Client: The target is methionine-tRNA ligase, possibly just one domain of it: MAEKQISLEEFKKIVMRIGTVVEAEEIPKSRTLIKMKVDFGNGEIKQAVAGLKGYYFPDELIGKQFVFVTNLKPAKLMGEISEVMILAAVGEGEVVLIKPERSTKNGLRVE

My starting antibody Fv is: VH: QVQLQQSGAELVRPGTSVKISCKASGYLYFERIFGWVKQRPGHGLEWIGDILLYRGLTNYNEKFKGKATLTADTSSSTAYMQLSSLTSEDSAVYFCATGPDLFEYWGQGTTLTVSS VL: DIQMTQSSSSFSVSLGDRTTITCKASEDIDDMLAWFQQKPGNAPRLLISGADDLATGVPSRFSGSGSGKDYTLSITSLQTEDVATYYCQQYSSSTLTFGGGTKLEIK

In silico complex, binder last:
């Protein structure tokens, strides 16, 4: 099955940025969710909520950089607002977070 | 908005098998739990089991082990439940439901009638 | 398995009144409790998760409370559309269980 093609214009609608996880904790009332506070530089802190329980511990996320989609409409998950979405490679029982190849500035655009 | 569309009503004979589908649309979270619930007329809700879409990990109510088999197709965001060795006790409405952690969204239900 | 008990199978209450529906778990479920509304001929609808978190689009006249083993769904200013059966459900263990349901009727 061939993947559906999109235009460059459609791709450009998605805003992705590098962010550092500065806080992370499991959501106590959730079977799957970890909430994270993500620093995008210049005092810009956003919350991400993602189904990472069982794949990652909160402590291993803190201090690390990942790729986030930053222009999704916020969503409420188990009483928490998710403002940004962390990117992961998923499949075959794996969830693998996407990191920059080397450390870089928080808030840098991903193209 | 997440929407779940289930396959249509089934009228089948005892001893056969049936496969009910549940297709999700508008849902983009990378780990989803698809659950299945049985409701016979005049009875409450009975959890059958669930499947984590991307992990394929299943979790069954012991009562339904051997009766129900849960699978999923990640490329189409579709969950399946196969019910085997059907008897009149399997006549019910079957719901699928999904969410990142619990059953926020429900399908319309699939009526299964097992009759000779 | 964690048993969920809804001691009242039905209530009759007046339009505009306040009512409560109770749910007891056989062991501490750490607020991992959901409430569902089901009207005749329809699928269940999530009302509350985490014991007290109102789901999106649910009217504010619904609220949840409780902890440990004992949980309550409260409905204020009852409306005709609230005629339904209400189920609690725990998700603390991997084996999910529903309460037996409480049918709410308006008189």

Where is the site?

Consultant: It spans the target's Pro28–Leu33 segment, rich in basic and polar residues, a largely hydrophobic stretch around Ala75, Leu77 and Met78, and patches near Ala50 and Val90. Every structure and outcome here is a model's prediction, with no assay behind it. Numbering runs sequentially along each chain, without an antibody scheme.

Client: The first step is heavy-chain Asp101→Leu with light-chain Asp53→Ser. What happens?

Consultant: Asp101 hydrogen-bonds to the target's Ser30 and the backbone of Arg31 and Thr32; Asp53 grazes Met78 and Gly79. The pair is predicted to destabilize the complex, leaving no reliable pose. Leucine cannot make the carboxylate's hydrogen bonds, a likely cause.

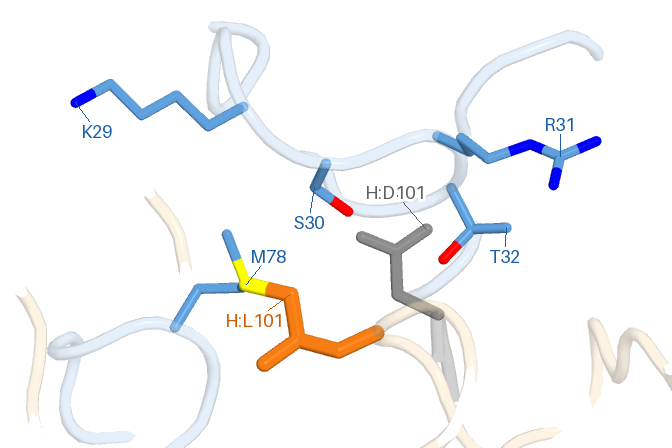
Heavy-chain Asp101→Leu by target Ser30, Arg31 and Thr32, with the old side chain gray, the new orange and the target blue. Throughout, dashed lines are the polar contacts of just the one model drawn; the text follows the consensus of the predictions, so the two can differ.

Client: What about heavy-chain Tyr54→Ser and Pro100→Lys, with light-chain Asp31→Gly?

Consultant: Tyr54 rests on target Val90, Pro100's backbone hydrogen-bonds to Thr32, and Asp31 brushes Lys29. These swaps are predicted to destabilize the complex, and its arrangement becomes uncertain. Adding a lysine and removing an acid near a basic loop may be unfavorable.

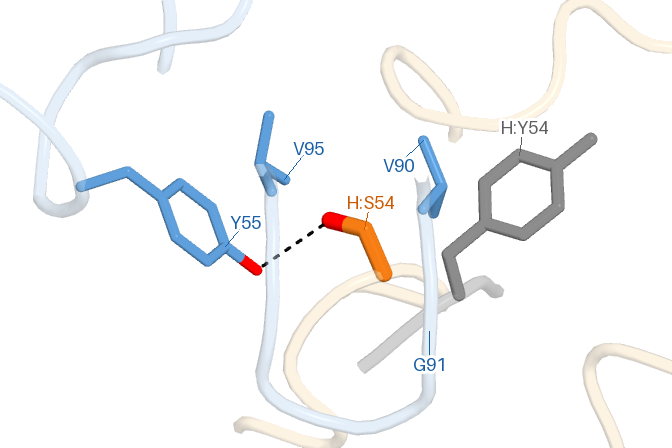
Heavy-chain Tyr54→Ser near target Tyr55, Val90 and Val95.

Client: And heavy-chain Tyr29→Ser with Ile33→Val?

Consultant: Tyr29 lies against target Leu77, and Ile33 against Thr32. Predicted stability is essentially unchanged, so the starting design remains the baseline. Ser29 has no lasting contact and Val33 only skims Arg31, suggesting the original contacts contribute little.

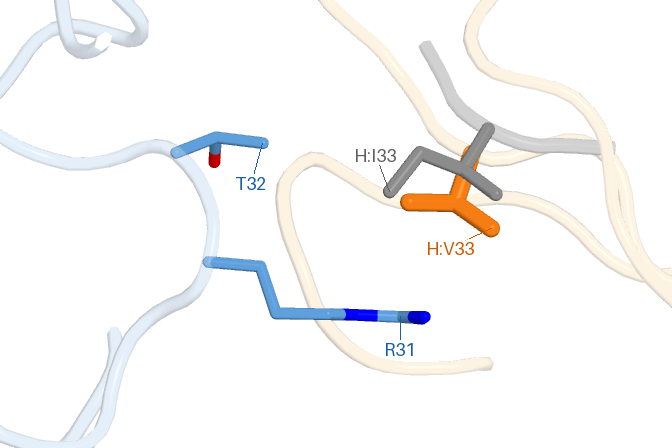
Heavy-chain Ile33→Val beside target Arg31 and Thr32.

Client: Suppose heavy-chain Tyr29→His comes with Arg32→Tyr.

Consultant: Both sit in CDR-H1, where Tyr29 touches target Leu77 and Arg32 has no regular partner. This step is predicted to stabilize the complex greatly and becomes the baseline. The pose shifts: His29 meets Ala75 and Leu77 and hydrogen-bonds to Ser82, while Tyr32 also covers Leu77. Heavy-chain Tyr27 reaches Lys73, Glu31 reaches Ala50, and Phe30 moves to Met85. The loop probably fits this hydrophobic stretch better, though neither swap can take sole credit.

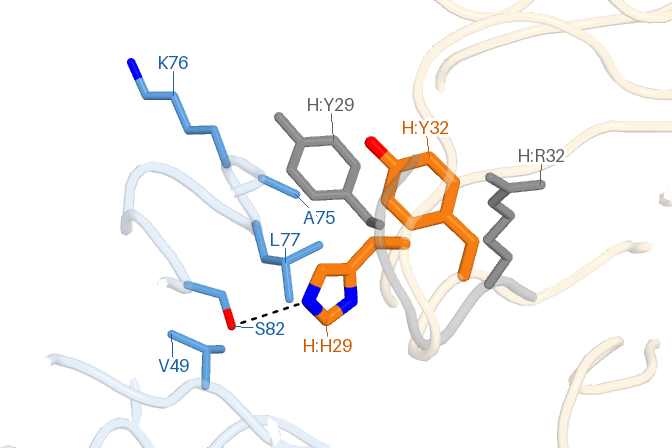
Heavy-chain Tyr29→His and Arg32→Tyr by target Ala75, Leu77 and Ser82, with the old binder laid onto the new pose.

Client: From there, heavy-chain Pro100→Val and light-chain Ser94→Lys?

Consultant: Pro100 now contacts target Leu77 and Met78; Ser94 grazes Arg31. The swaps are predicted to stabilize the complex, and both carry forward. Val100 nestles against Leu33 and Met78, while Lys94 stays marginal and heavy-chain His29 loses Ser82. A branched hydrophobic side chain plausibly suits that nonpolar spot.

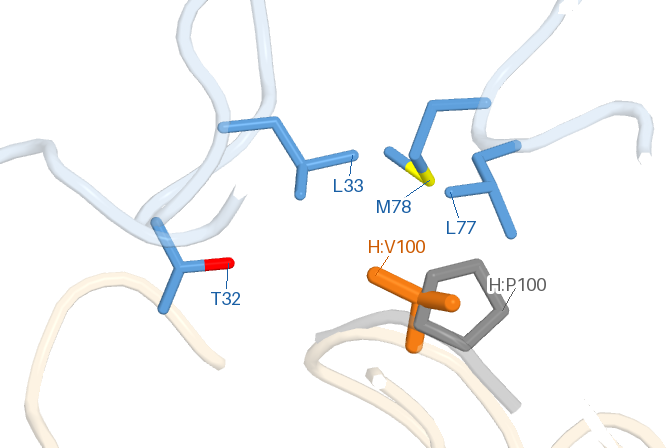
Heavy-chain Pro100→Val among target Leu33, Leu77 and Met78.

Client: How do heavy-chain Glu31→Gln and light-chain Gly50→Asp fare?

Consultant: Glu31 touches target Ala50 and Leu77 and hydrogen-bonds to Gly51's backbone; Gly50's backbone bonds to Lys29. A large destabilization is predicted, with no dependable pose. Glutamine may accept that hydrogen bond less well, or aspartate may crowd Lys29.

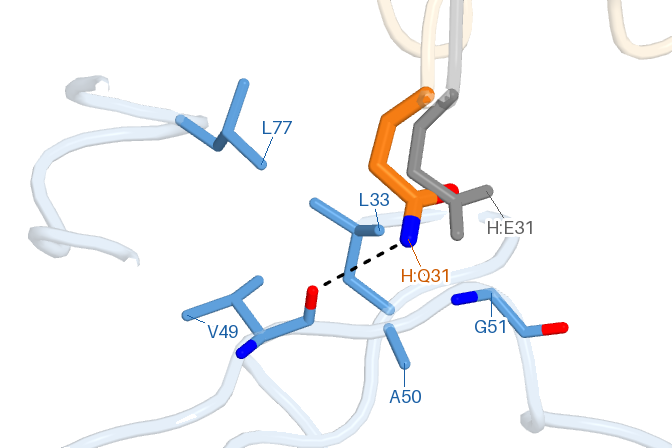
Heavy-chain Glu31→Gln near target Ala50, Gly51 and Leu77.

Client: Take heavy-chain Leu57→Asn with light-chain Tyr91→Gln.

Consultant: Leu57 just reaches target Gly91, and Tyr91's backbone hydrogen-bonds to Arg31. Together they are predicted to destabilize the complex sharply. Asn57 gains a hydrogen bond to Tyr55, but Gln91 loses the Arg31 bond and heavy-chain Val100 leaves Met78. The aromatic ring may help hold these central contacts in place.

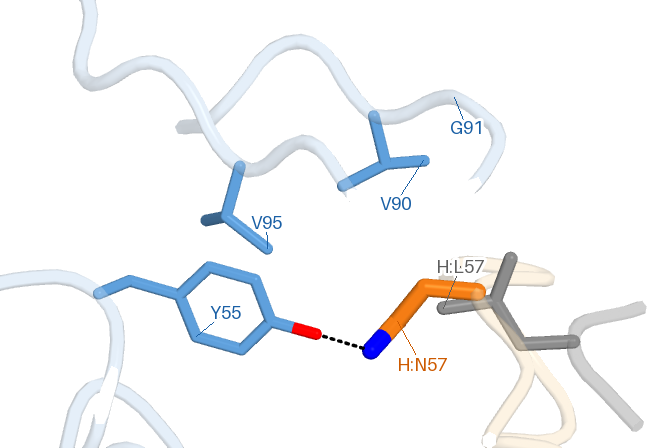
Heavy-chain Leu57→Asn near target Tyr55 and Gly91.

Client: What of heavy-chain Phe30→Val and light-chain Asp30→Ser?

Consultant: Phe30 leans on target Met85; Asp30 has no consistent contact. This pair is predicted to stabilize the complex and joins the baseline. Val30 still meets Met85 and Ser30 remains free, so the contacts don't explain the gain.

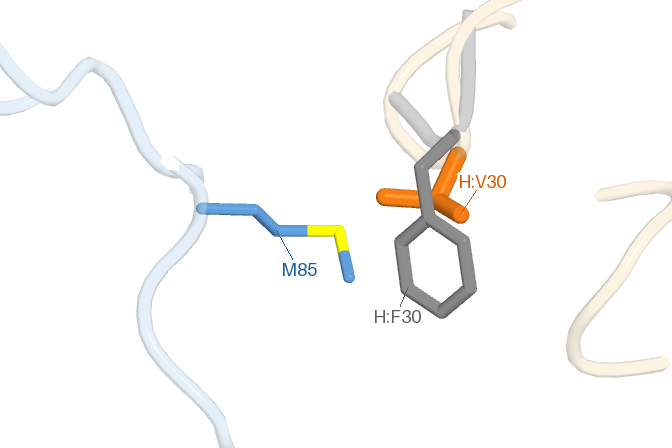
Heavy-chain Phe30→Val beside target Met85.

Client: Then heavy-chain Leu57→Phe with light-chain Lys94→Ser?

Consultant: Leu57 skims target Val90, Gly91 and Glu92, and Lys94 skims Arg31. Predicted stability holds level, and the baseline stays. Phe57 sits more fully on those three residues without evident benefit. Ser94 remains peripheral, hinting that heavy-chain Val100 mattered more than the lysine earlier.

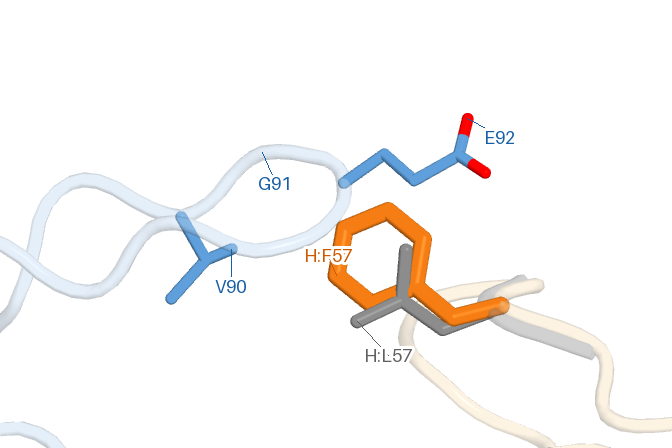
Heavy-chain Leu57→Phe over target Val90, Gly91 and Glu92.

Client: How about heavy-chain Arg55→Asn and Phe103→Leu, plus light-chain Thr95→Ser?

Consultant: Only Arg55 steadily touches the target, at Val90. The step is predicted to leave stability about the same and isn't kept. Asn55 retains only a glancing contact and the other two still make none, so the long arginine appears dispensable.

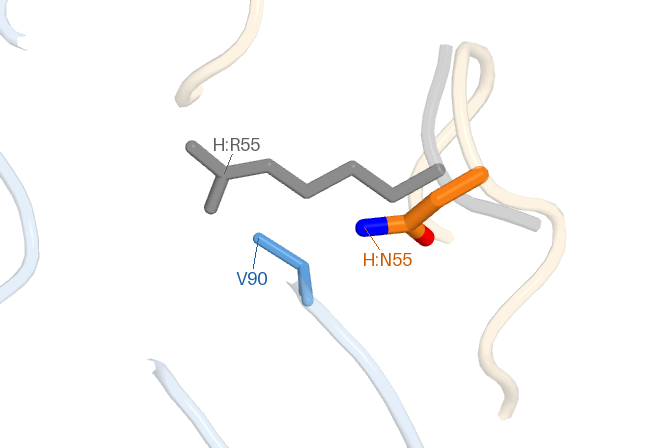
Heavy-chain Arg55→Asn next to target Val90.

Client: And heavy-chain Arg55→Ser with light-chain Gly50→Asn and Ser92→Ala?

Consultant: Arg55 meets target Val90, Gly50's backbone bonds to Lys29, and Ser92 brushes Arg31. This combination is predicted to destabilize the complex. Ser55 and Ala92 keep similar contacts, but Asn50 touches Lys29 without the hydrogen bond, and light-chain Asp52 loses its salt bridge to that lysine. A side chain at position 50 probably displaces it.

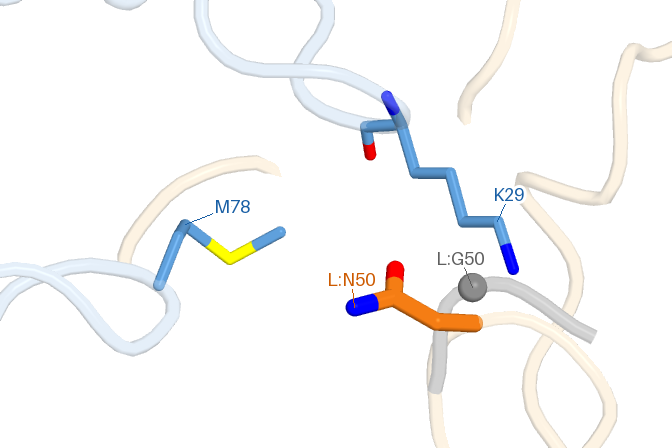
Light-chain Gly50→Asn near target Lys29 and Met78.

Client: What follows from heavy-chain Val100→Gly and light-chain Gly50→Glu?

Consultant: Val100 contacts target Leu33, Leu77 and Met78, and Gly50 holds Lys29 through its backbone. The prediction is a severely destabilized complex. Gly100 hardly reaches the hydrophobic cluster. Glu50 touches Lys29 but forms no salt bridge, while the backbone bond and light-chain Asp52's bridge disappear. Both losses plausibly matter.

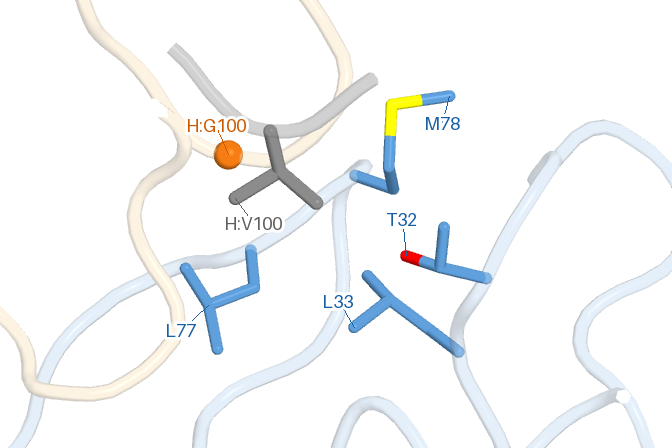
Heavy-chain Val100→Gly among target Leu33, Leu77 and Met78.

Client: Consider heavy-chain Glu31→Val and Arg55→Trp, with light-chain Met32→Trp.

Consultant: Glu31 touches target Ala50 and bonds to Gly51's backbone, Arg55 meets Val90, and Met32 lies along Lys29, Ser30 and Arg31. These are predicted to destabilize the complex markedly. Trp55 adds Val95 and Trp32 keeps methionine's partners, but Val31 only touches Leu77. The lost Gly51 bond may be responsible, as may the tryptophans' bulk.

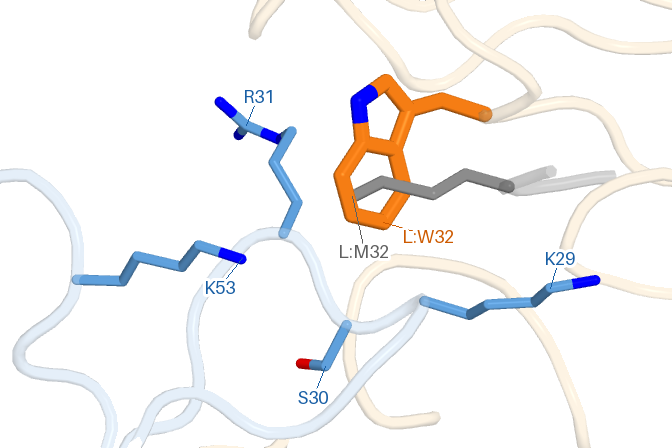
Light-chain Met32→Trp along target Lys29, Ser30 and Arg31.

Client: What about light-chain Asp31→Gln and Tyr91→Arg?

Consultant: Asp31 sits against target Lys29. Tyr91 hydrogen-bonds to Lys29's backbone, bonds to Arg31 through its own, and touches Met78. Here the complex is predicted to be strongly destabilized. Gln31 scarcely reaches Lys29, and Arg91 puts positive charge beside the target's Arg31. Repulsion and the missing ring may explain why heavy-chain Asp101 loses Thr32 and Val100 loses Met78.

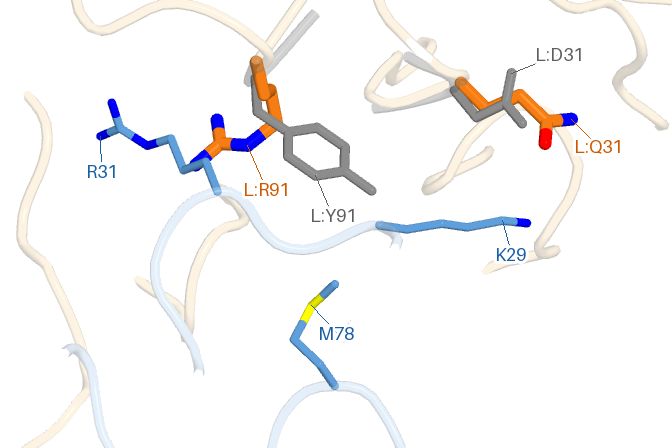
Light-chain Tyr91→Arg and Asp31→Gln by target Lys29, Arg31 and Met78.

Client: And light-chain Gly50→Glu paired with Ser92→Trp?

Consultant: Gly50 has its backbone bond to target Lys29, and Ser92 lightly touches Arg31. The pair is predicted to destabilize the complex greatly, and no trustworthy pose emerges. Crowding at position 50 would fit the earlier steps, though tryptophan could also obstruct the target's loop.

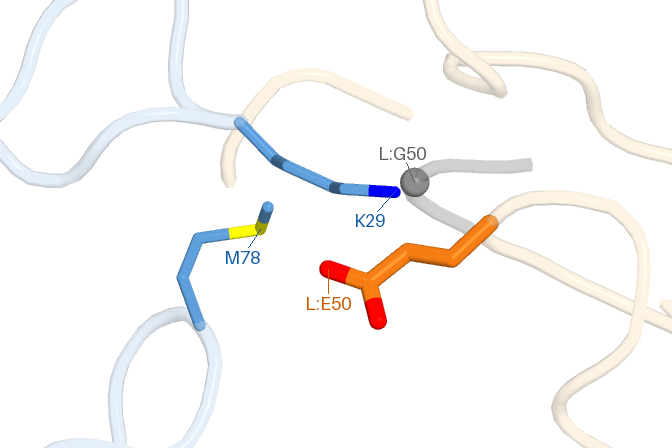
Light-chain Gly50→Glu near target Lys29 and Met78.

Client: What do heavy-chain Ile33→Arg, Leu52→Asn and Arg55→Asn do?

Consultant: Ile33 and Leu52 have no stable target contact in this baseline; Arg55 rests on Val90. The trio is predicted to stabilize the complex and is kept. Arg33 and Asn52 make no steady contact either, and Asn55 grazes Val90. However, heavy-chain Leu57 settles onto Gly91 and Glu92, and Asp101 onto Met78, so the benefit may come indirectly through loop shape.

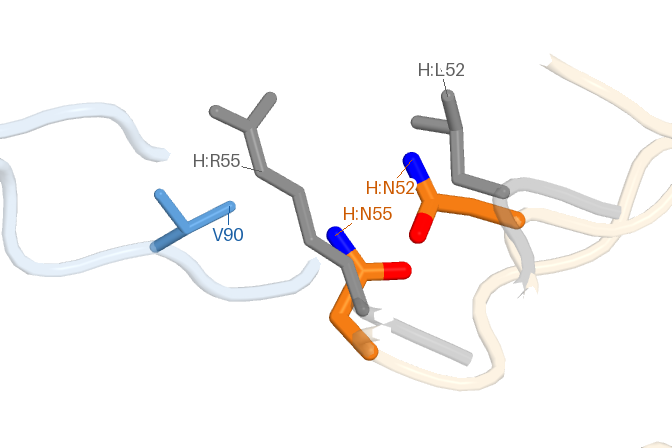
Heavy-chain Arg55→Asn and Leu52→Asn near target Val90.

Client: Which design is best overall?

Consultant: That last one, with a confidently modelled interface and far greater predicted stability than the start. It carries heavy-chain Tyr29→His, Phe30→Val, Arg32→Tyr, Ile33→Arg, Leu52→Asn, Arg55→Asn and Pro100→Val, plus light-chain Asp30→Ser and Ser94→Lys.

Its sequence is: VH: QVQLQQSGAELVRPGTSVKISCKASGYLHVEYRFGWVKQRPGHGLEWIGDINLYNGLTNYNEKFKGKATLTADTSSSTAYMQLSSLTSEDSAVYFCATGVDLFEYWGQGTTLTVSS VL: DIQMTQSSSSFSVSLGDRTTITCKASEDISDMLAWFQQKPGNAPRLLISGADDLATGVPSRFSGSGSGKDYTLSITSLQTEDVATYYCQQYSSKTLTFGGGTKLEIK

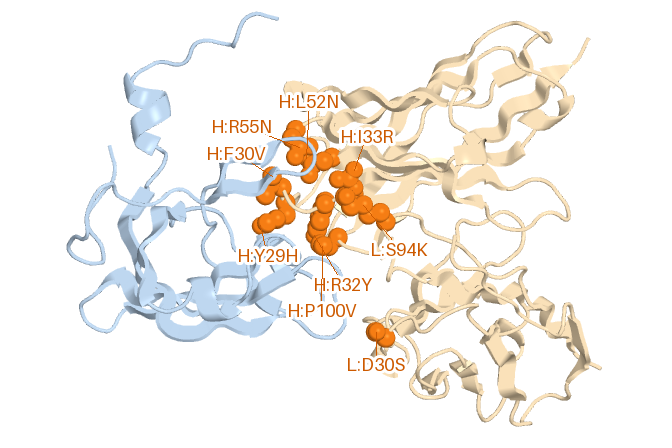
The whole final complex, target pale blue and binder pale orange, with side chains that differ from the start as orange spheres.

Client: So what does this target want from a binder?

Consultant: The predictions favor acidic and hydrogen-bonding partners for its Lys29–Thr32 loop: heavy-chain Asp101 for Ser30, Arg31 and Thr32, and light-chain Asp52 and Asp53 for Lys29, with Gly50 leaving room and offering its backbone. The target's Leu33, Leu77 and Met78 suit hydrophobic or aromatic side chains, supplied by heavy-chain Val100 and Leu102 and light-chain Tyr91. Heavy-chain His29 covers Ala75 and Leu77, while Glu31 provides a carboxylate for Gly51's backbone.

They disfavor the side chains tried at light-chain position 50, even acidic ones, replacing light-chain Tyr91, especially with arginine, and removing the acids at heavy-chain 31 and 101. Extra bulk near the target's Val90 shows no predicted benefit. Because the swaps come in groups, each preference remains an inference.